# Reading an Antibody Interface on WAPL

The target is WAPL (Wings apart-like protein regulation of heterochromatin) from Andropogoneae, and the binder is an antibody Fv.

Target sequence: MEAEEYGEMMESVDEVTFALDELRPAAQKRTRRASLLALRGICASAERRRVLRSQGLVQQIIDAILVLDIDDPPCAIAAGALLFVLASDVSTS

Starting antibody, heavy and light chains, each numbered sequentially: VH: QVQLQQSGAELVKPGASVKLSCKASGYASTSPYSYWVKQRPGQGLEWIGEITIPRDKTNFNEKFKSKATLTVDKSSSTAYMQLSSLTSEDSAVYYCTRGIVLDYWGQGTLVTVSA VL: DIQMTQSPASLSVSVGETVTITCRASENVGKYLAWYQQKQGKSPQLLVYAVSVLADGVPSRFSGSGSGTQYSLKINSLQSEDFGSYYCQHSYTESITFGGGTKLEIK

Backbone model:
Amino acid sequence: MEAEEYGEMMESVDEVTFALDELRPAAQKRTRRASLLALRGICASAERRRVLRSQGLVQQIIDAILVLDIDDPPCAIAAGALLFVLASDVSTS
Amino acid sequence: QVQLQQSGAELVKPGASVKLSCKASGYASTSPYSYWVKQRPGQGLEWIGEITIPRDKTNFNEKFKSKATLTVDKSSSTAYMQLSSLTSEDSAVYYCTRGIVLDYWGQGTLVTVSA
Amino acid sequence: DIQMTQSPASLSVSVGETVTITCRASENVGKYLAWYQQKQGKSPQLLVYAVSVLADGVPSRFSGSGSGTQYSLKINSLQSEDFGSYYCQHSYTESITFGGGTKLEIK
Repeated sequence: MEAEEYGEMMESVDEVTFALDELRPAAQKRTRRASLLALRGICASAERRRVLRSQGLVQQIIDAILVLDIDDPPCAIAAGALLFVLASDVSTS
Repeated sequence: QVQLQQSGAELVKPGASVKLSCKASGYASTSPYSYWVKQRPGQGLEWIGEITIPRDKTNFNEKFKSKATLTVDKSSSTAYMQLSSLTSEDSAVYYCTRGIVLDYWGQGTLVTVSA
Repeated sequence: DIQMTQSPASLSVSVGETVTITCRASENVGKYLAWYQQKQGKSPQLLVYAVSVLADGVPSRFSGSGSGTQYSLKINSLQSEDFGSYYCQHSYTESITFGGGTKLEIK
């Protein structure tokens, strides 16, 4: 793995872990929404999803969404899209 | 494979301090949250506090704010808890745990405070 | 602080019976409610989170339910490996609190 590729991989891991910290139950609705949108953006890339899965972060994203008490439609839509895309990868092995 | 490995049992005198460690490996090492839990013999579980690894932010159970100090060494994926001014009330098993939903638990470290 | 009151404190039952353990929160904790199992001499293990979501590998005879301030863990057709202690836990605020526990003993 080239140094530039490794650096980009660690940036994805860092971006996800910061976004997960922003999804704490006490987080404000606005902060939660921004974090879900950020995660959706990161997880739109199959390459980045593969990296996150190798680091065990896909399951942590799923768990974070499932614990959230979402009653805000934009957050619910973003969370649903995330769960759909992440669950689809599991079926491929 | 062991995901959270805690340091060995401690036998200490009242008034001393002890520093417990919890090394994460595998998927546990990328979790953004690290927690500590106390269990006295024959008693229930008591949350001590947490440290968020991305930001090094701590939150404590008020009961333990002056008793416990939480730190993390990101390069070794090791969390630490220091307990100060030990008394017999501090004799317990101490667990580290990680995960969004506390799905990784260490084996526990027994601390015995004996005069 | 949110208080978690668990009942019963202990229960003596036979294999094959159905058991319900309850947890009452002093305030609404929403979906931020989990259940743990601890066997004698072992670390706690997650059973249920988000009120009703089973953790990976947990048998379907376990189920969680509830809302607001009242929550339950149900074990259908109890098995010999289910004996031990059970704890509820909230994470609604920055402060985490466990219930006092329920010890499930063989009759």

Every structure and every outcome below is computed: the text describes how binding is predicted to change, and nobody has measured it.

## Heavy-chain loops CDR-H1, CDR-H2 and CDR-H3

In CDR-H1, what does the heavy-chain mutant Ser31Thr + Tyr33Phe do to predicted binding?

Prediction: The predicted effect is positive, and this mutant becomes the baseline. Heavy Ser31 makes only a passing contact with WAPL Gln60, while Thr31 rests firmly against it, perhaps because threonine is slightly larger. Heavy Tyr33 hydrogen-bonds to the backbone of WAPL Leu20 and Asp21 and packs against Asp21 and Arg24; Phe33 gives up the hydrogen bonds but keeps the packing. Elsewhere, the backbone of heavy Ile100 gains a hydrogen bond to WAPL Gln60, and light Lys31 loses one to the backbone of Leu68. The two replacements come together, so neither earns the credit alone.

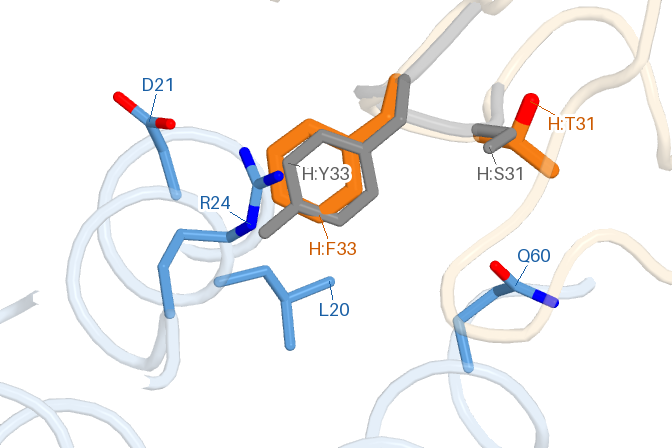
Close-up of heavy Tyr33Phe and Ser31Thr, with the old side chains gray, the new ones orange, and WAPL Leu20, Asp21, Arg24 and Gln60 blue. In every panel, a dashed line is a polar contact in that particular model; a bond that most other predictions lack is treated as absent in the text.

How does the heavy-chain mutant Pro32Leu + Lys57Arg, in CDR-H1 and CDR-H2, compare with the baseline?

Prediction: It ranks far lower, so the baseline stays. In the baseline, heavy Pro32 packs against WAPL Thr17 and Leu20, and heavy Lys57 forms a salt bridge with Asp21. The model cannot place either new side chain reliably at the interface. Arginine keeps lysine's positive charge, so charge gives no ready reason for the drop, and the contacts do not show which replacement is responsible.

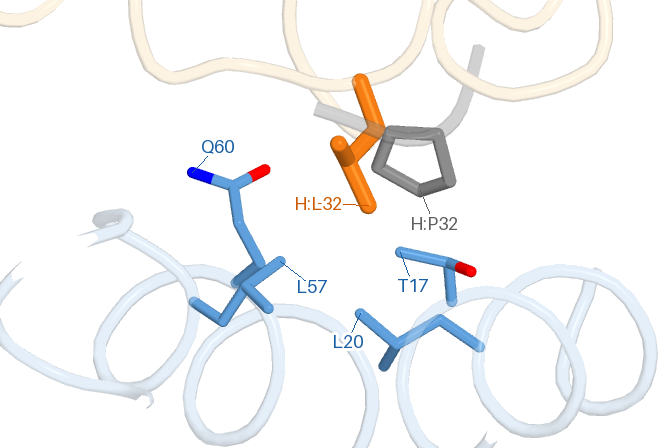
Close-up of heavy Pro32Leu, with WAPL Thr17, Leu20, Leu57 and Gln60.

What is expected of Thr52Ile + Pro54Phe, both in CDR-H2 of the heavy chain?

Prediction: Predicted binding is reduced, and the baseline is kept. Heavy Ile52 still packs against WAPL Asp21, as Thr52 does. Heavy Pro54 touches both Thr17 and Phe18 of the target, whereas Phe54 reaches only Thr17. The lost contact with Phe18 may contribute, though the paired replacements cannot be separated.

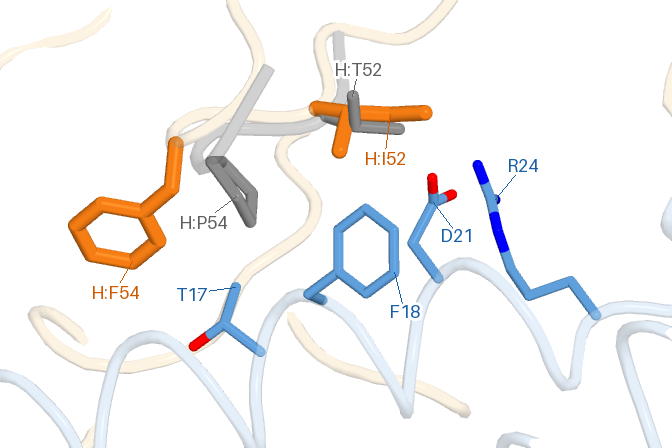
Close-up of heavy Pro54Phe and Thr52Ile, with WAPL Thr17, Phe18, Asp21 and Arg24.

Where does the heavy-chain mutant Pro54Val + Ile100Tyr, in CDR-H2 and CDR-H3, rank?

Prediction: It scores above the baseline and replaces it. Heavy Val54 keeps the packing on WAPL Phe18 but drops Thr17. Heavy Ile100 packs against Leu20, Gln60, Asp63 and Ala64; Tyr100 packs against Leu20, Arg24 and Ala64, and its side chain adds a hydrogen bond to the backbone of Leu23. The backbone bond from position 100 to Gln60 remains. Tyrosine's polar hydroxyl, which isoleucine lacks, probably helps, but the gain belongs to the pair. Other contacts shift too: heavy Pro32 now packs on Gln60, heavy Lys74 forms a salt bridge with Asp14, and light Val53 meets Leu66, while heavy Val101 loses its packing on Asp63 and light Tyr32 its packing on Leu68.

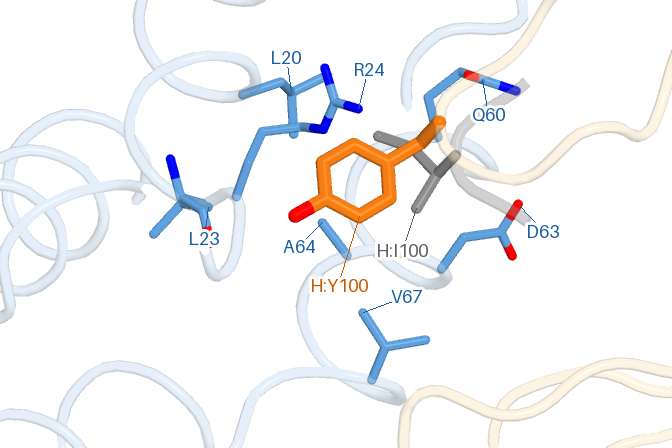
Close-up of heavy Ile100Tyr, with WAPL Leu20, Leu23, Arg24, Gln60, Asp63, Ala64 and Val67.

## CDR-H1 and the light-chain loops

What happens with heavy Phe33Trp + light Glu94Asp, in CDR-H1 and CDR-L3?

Prediction: The mutant is computed to be strongly unfavorable, and the baseline does not change. Heavy Phe33 packs against WAPL Asp21 and Arg24, and light Glu94 against Ala26. Neither Trp33 nor Asp94 settles into a dependable modelled position. Tryptophan's greater size may be a poor fit here, but the test does not separate it from the light-chain replacement.

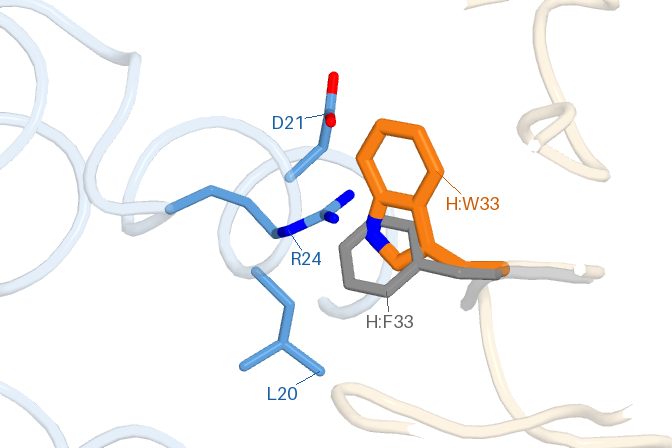
Close-up of heavy Phe33Trp, laid onto the earlier design's pose, with WAPL Leu20, Asp21 and Arg24.

How does heavy Tyr27His + light Ala50Leu, in CDR-H1 and CDR-L2, fare?

Prediction: It falls far below the baseline, which is retained. Heavy Tyr27 packs against WAPL Gln55 and Gly56; His27 packs against Gln59 instead. Light Ala50 touches Val67, and the larger Leu50 adds Leu68 and Asp69. The whole modelled pose shifts, and heavy Thr30 and Thr31 lose contacts with Gln55, Leu57 and Gln60. Heavy Thr30 gains a backbone hydrogen bond to Gln60, Tyr100 packs on Asp63 and Val101 on Val67, yet these do not rescue the prediction. With the pose moved, no single contact explains it.

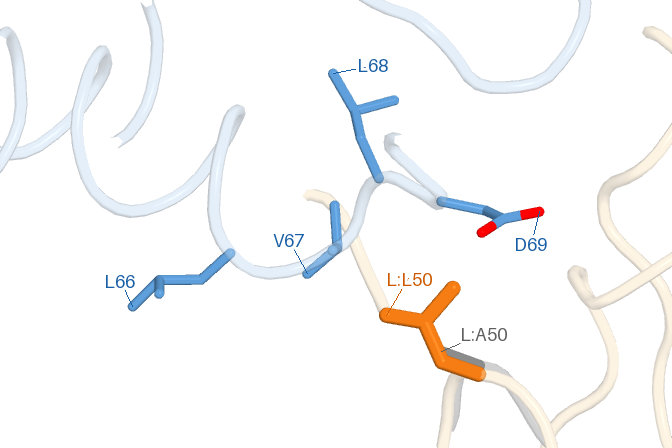
Close-up of light Ala50Leu, the old binder laid onto the new pose, with WAPL Leu66, Val67, Leu68 and Asp69.

What does the single replacement Tyr27Ser in CDR-H1 of the heavy chain do?

Prediction: The predicted effect is negative, and the baseline holds. Heavy Tyr27 lies against WAPL Gln55 and Gly56, but Ser27 makes no lasting contact with the target. Losing a large aromatic side chain is the likely reason. Heavy Thr30 trades packing on Leu57 for Gln55, and light Tyr49 gains Val67 while light Val53 loses Leu66.

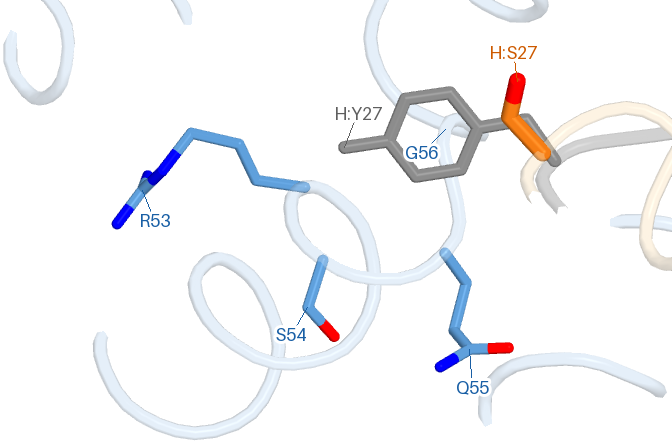
Close-up of heavy Tyr27Ser, with WAPL Arg53, Ser54, Gln55 and Gly56.

## CDR-H3 and CDR-H1

How does Tyr104Trp, alone in CDR-H3 of the heavy chain, compare?

Prediction: It ranks lower, leaving the baseline in place. Heavy Tyr104 only grazes WAPL Gln60, while Trp104 packs against it properly. Heavy Thr30 also gains Gln55, heavy Val101 gains Asp63 and light Tyr32 gains Leu68; the one listed loss is Thr30's packing on Leu57. The contacts therefore do not explain the result, a reminder that more contacts need not mean stronger predicted binding.

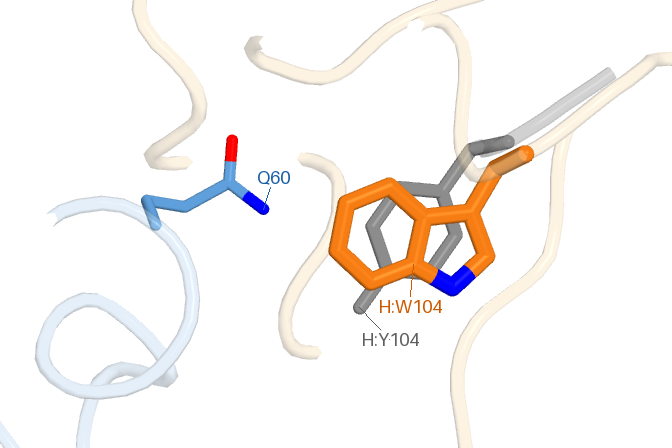
Close-up of heavy Tyr104Trp, with WAPL Gln60.

What is predicted for heavy-chain Tyr27Gln + Val101Asn, in CDR-H1 and CDR-H3?

Prediction: Predicted binding is greatly reduced, and the baseline stands. Heavy Gln27 retains Gly56 of the target but loses Gln55. Asn101 makes the same faint contacts with Asp63 and Val67 as Val101. The missing aromatic ring at position 27 may matter, in line with Tyr27Ser, but the share due to Asn101 is unknown. New packing by heavy Thr30 on Gln55, light Lys31 on Val67 and light Ala50 on Leu66 does not offset the drop; Thr30 loses Leu57.

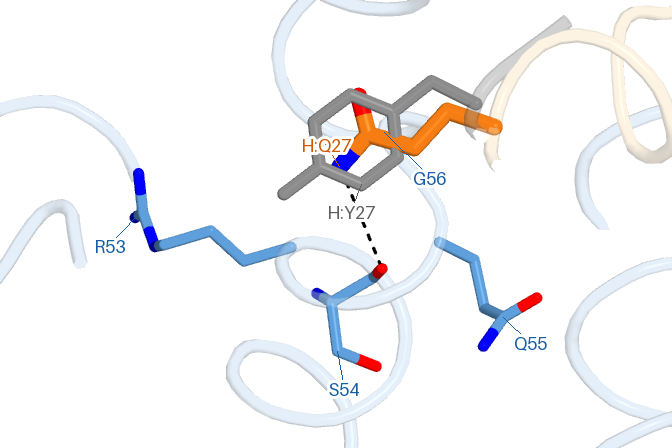
Close-up of heavy Tyr27Gln, with WAPL Arg53, Ser54, Gln55 and Gly56.

Where does heavy Pro32Val + light Glu94Asp, in CDR-H1 and CDR-L3, land?

Prediction: It scores below the baseline and is not carried forward. Heavy Pro32 packs against WAPL Leu20 and Gln60; Val32 keeps Leu20, gains Thr17 and loses Gln60. Light Asp94 still packs on Ala26, as Glu94 does. The backbone of heavy Tyr100 also loses its hydrogen bond to Gln60. Weaker engagement of Gln60 is a plausible reason, though the mutant does not assign blame to either replacement.

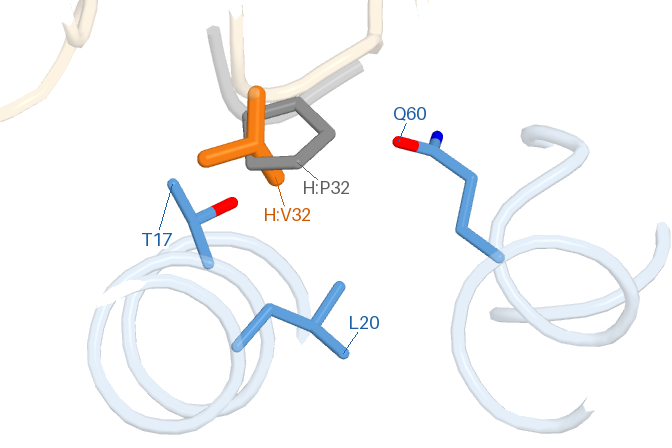
Close-up of heavy Pro32Val, with WAPL Thr17, Leu20 and Gln60.

What does Val101Pro do by itself in CDR-H3 of the heavy chain?

Prediction: This mutant is computed to be very unfavorable, so the baseline is unchanged. Heavy Val101 has only light contact with WAPL Asp63 and Val67, and Pro101 cannot be positioned with confidence. So small a set of contacts does not account for so large a drop.

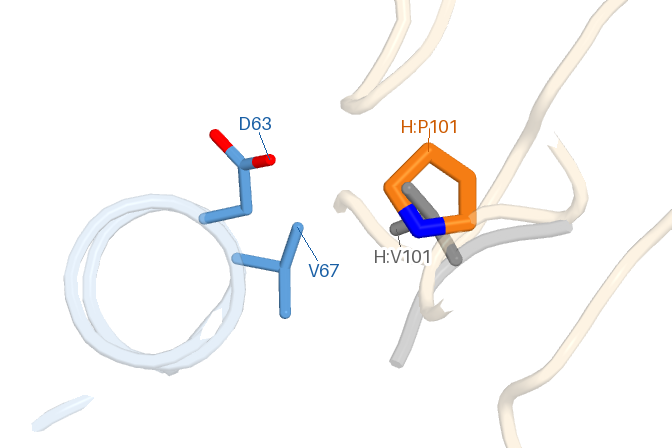
Close-up of heavy Val101Pro, with WAPL Asp63 and Val67.

## Light-chain loops and CDR-H1

How does the single light-chain replacement Tyr32Pro, in CDR-L1, perform?

Prediction: Predicted binding is improved, and this mutant becomes the baseline. Light Tyr32 packs against WAPL Pro25, Val67 and Asp69 and hydrogen-bonds to the backbone of Asp69. Pro32 keeps only Pro25 and Val67. A compact, nonpolar side chain may suit these two nonpolar neighbors. Light Lys31 now packs on Val67 and light Ala50 on Leu66, while Lys31 loses a hydrogen bond to the backbone of Leu66 and heavy Thr30 loses Leu57.

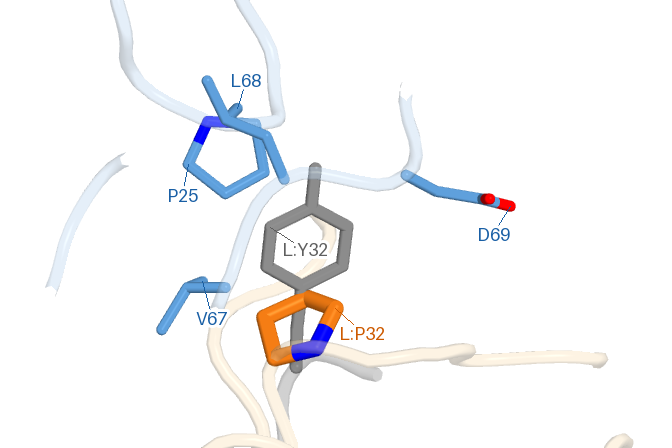
Close-up of light Tyr32Pro, with WAPL Pro25, Val67, Leu68 and Asp69.

What follows from heavy Thr31Glu + light Glu94Pro, in CDR-H1 and CDR-L3?

Prediction: The mutant ranks far lower, and the baseline remains. Heavy Thr31 packs on WAPL Gln60, while light Glu94 only brushes Ala26. The model finds no trustworthy placement for either new side chain. Putting a negative charge where a small neutral residue sits may be unhelpful, but the light-chain replacement could also contribute.

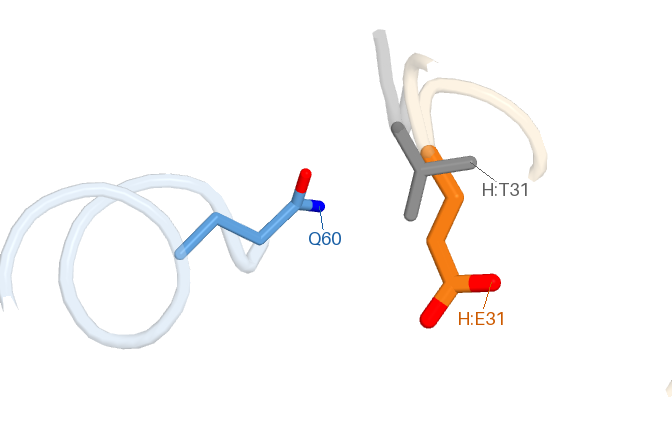
Close-up of heavy Thr31Glu, with WAPL Gln60.

What is the outlook for light-chain Thr93Asp + Ala50Ser, in CDR-L3 and CDR-L2?

Prediction: The predicted effect is strongly negative, and the baseline is kept. Light Ala50 packs against WAPL Leu66 and Val67; Ser50 has just slight contact with Val67, Leu68 and Asp69. Light Asp93 gains a backbone-to-backbone hydrogen bond with Ala26 and another bond to Gln28. The pose shifts, however: heavy Tyr27 leaves Gln55 and Gly56 to hydrogen-bond with Asp63, and Thr30 loses its bond to the backbone of Gln55. Heavy Phe33 gains Leu23 and heavy Tyr35 gains Pro25. Serine's polarity may suit the nonpolar patch less well, but the shift and the pairing leave the cause open.

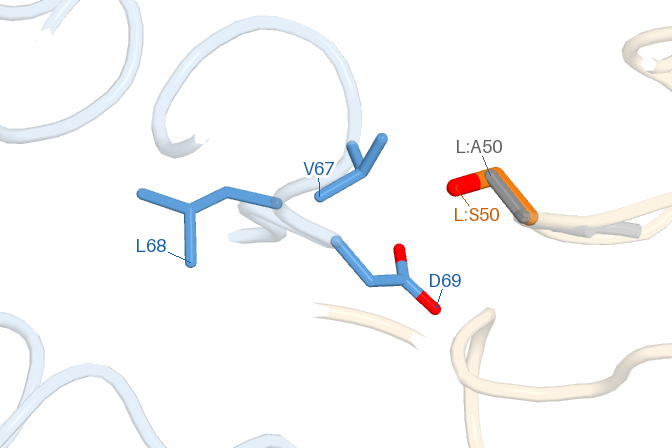
Close-up of light Ala50Ser, the old binder laid onto the new pose, with WAPL Val67, Leu68 and Asp69.

## Charged and aromatic contacts of the heavy chain

How does heavy-chain Arg55Gln + Tyr100Phe, in CDR-H2 and CDR-H3, compare?

Prediction: It scores far below the baseline, which stays. Heavy Arg55 packs on WAPL Phe18, Asp21 and Glu22 and forms salt bridges with both acids. Gln55 keeps Phe18 and a hydrogen bond to Asp21. Phe100 loses Tyr100's hydrogen bond to the backbone of Leu23 and its packing on Asp63 and Val67, but keeps the other packing and the backbone bond to Gln60. Heavy Lys57 also loses its salt bridge with Asp21. Lost charge pairing is a likely contributor, though the pair leaves its share unknown.

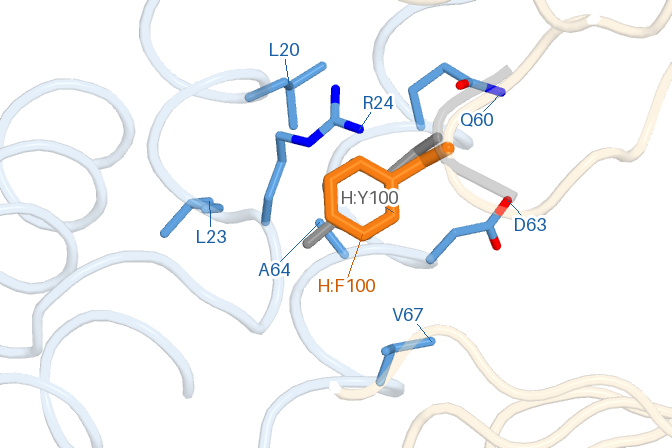
Close-up of heavy Tyr100Phe, with WAPL Leu20, Leu23, Arg24, Gln60, Asp63, Ala64 and Val67.

What does heavy-chain Tyr27Ser + Phe33Gln, both in CDR-H1, do?

Prediction: Predicted binding is sharply reduced, and the baseline holds. Heavy Ser27 has only weak contact with WAPL Gln55 and Gly56. Gln33 swaps Phe33's packing on Asp21 and Arg24 for a hydrogen bond to Asp21. The loss of two aromatic side chains is a reasonable explanation, although their shares are unknown. Heavy Pro32 also loses Gln60, Lys57 its salt bridge with Asp21, and Tyr100 its packing on Leu20; Thr30 gains Leu57.

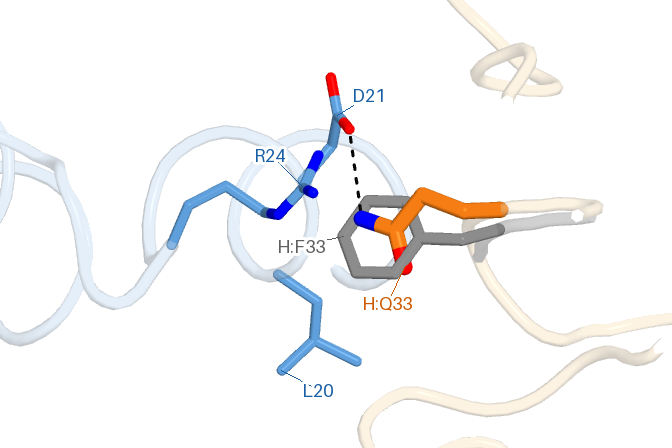
Close-up of heavy Phe33Gln, with WAPL Leu20, Asp21 and Arg24.

Where does heavy Asp103Lys + light Tyr92Ile, in CDR-H3 and CDR-L3, rank?

Prediction: Predicted binding is essentially unchanged, so the baseline is not replaced. Heavy Asp103 sits near WAPL Asp63, a like-charged neighbor, and Lys103 forms a salt bridge with it instead. Light Ile92 has the same faint contacts with Pro25 and Ala26 as Tyr92. Heavy Tyr100 loses its packing on Leu23, which may offset the better charge match.

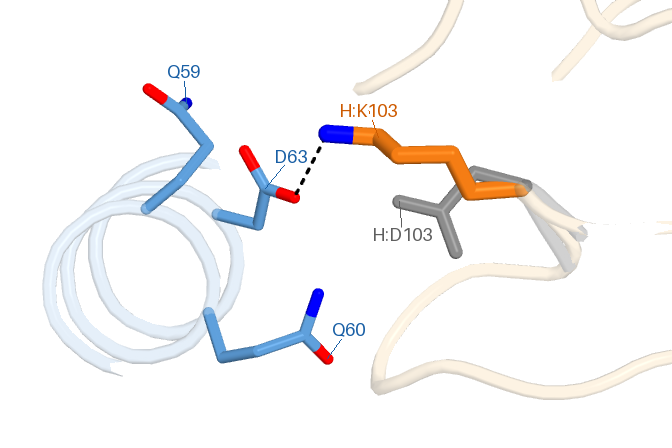
Close-up of heavy Asp103Lys, with WAPL Gln59, Gln60 and Asp63.

## The whole interface

The overall best design carries heavy Ser31Thr, Tyr33Phe, Pro54Val and Ile100Tyr, plus light Tyr32Pro. It ranks far above the starting antibody in predicted binding, and its modelled interface is held with moderate confidence.

Best design, heavy and light chains: VH: QVQLQQSGAELVKPGASVKLSCKASGYASTTPFSYWVKQRPGQGLEWIGEITIVRDKTNFNEKFKSKATLTVDKSSSTAYMQLSSLTSEDSAVYYCTRGYVLDYWGQGTLVTVSA VL: DIQMTQSPASLSVSVGETVTITCRASENVGKPLAWYQQKQGKSPQLLVYAVSVLADGVPSRFSGSGSGTQYSLKINSLQSEDFGSYYCQHSYTESITFGGGTKLEIK

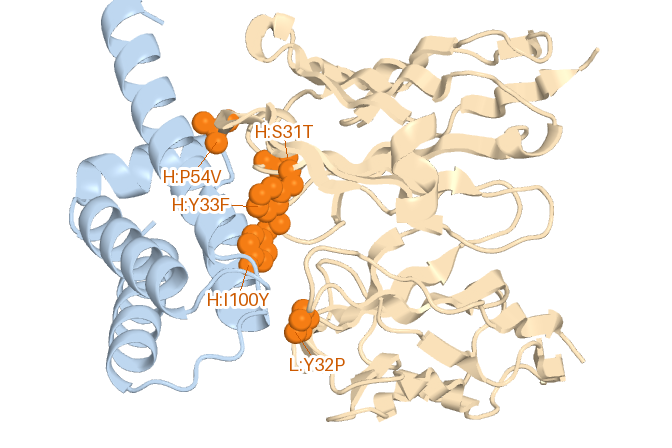
The whole final complex, with WAPL pale blue, the binder pale orange, and the side chains that differ from the start shown as orange spheres.

## What this target wants from a binder

The predictions favor an aromatic side chain at heavy 27, against WAPL Gln55 and Gly56: serine alone lowers the ranking, and the histidine and glutamine mutants also fall, though each has a partner. At heavy 33, phenylalanine beside Asp21 and Arg24 is favored over the tryptophan and glutamine tried, again in paired tests.

Positive charge suits the acidic stretch of the target. Heavy Arg55 pairs with Asp21 and Glu22, and heavy Lys57 with Asp21, although the tests do not isolate either. Heavy Glu50 answers Arg24 in the model, but no replacement tests it.

At heavy 100, tyrosine offers both packing and a hydrogen bond to the backbone of Leu23, and appears in the favored pair. Small residues look suitable at heavy 31, 32 and 54: threonine near Gln60, proline near Leu20 and Gln60, and valine on Phe18. On the light chain, proline at 32 has the clearest support, since it is tested alone, and alanine at 50 is the best choice so far beside Leu66 and Val67.

The predictions advise against proline at heavy 101 and tryptophan at heavy 104, both tested alone. They also urge caution with bulk at heavy 33 and negative charge at heavy 31, where partners blur the cause. Finally, an added contact or salt bridge is no guarantee of a better predicted binder.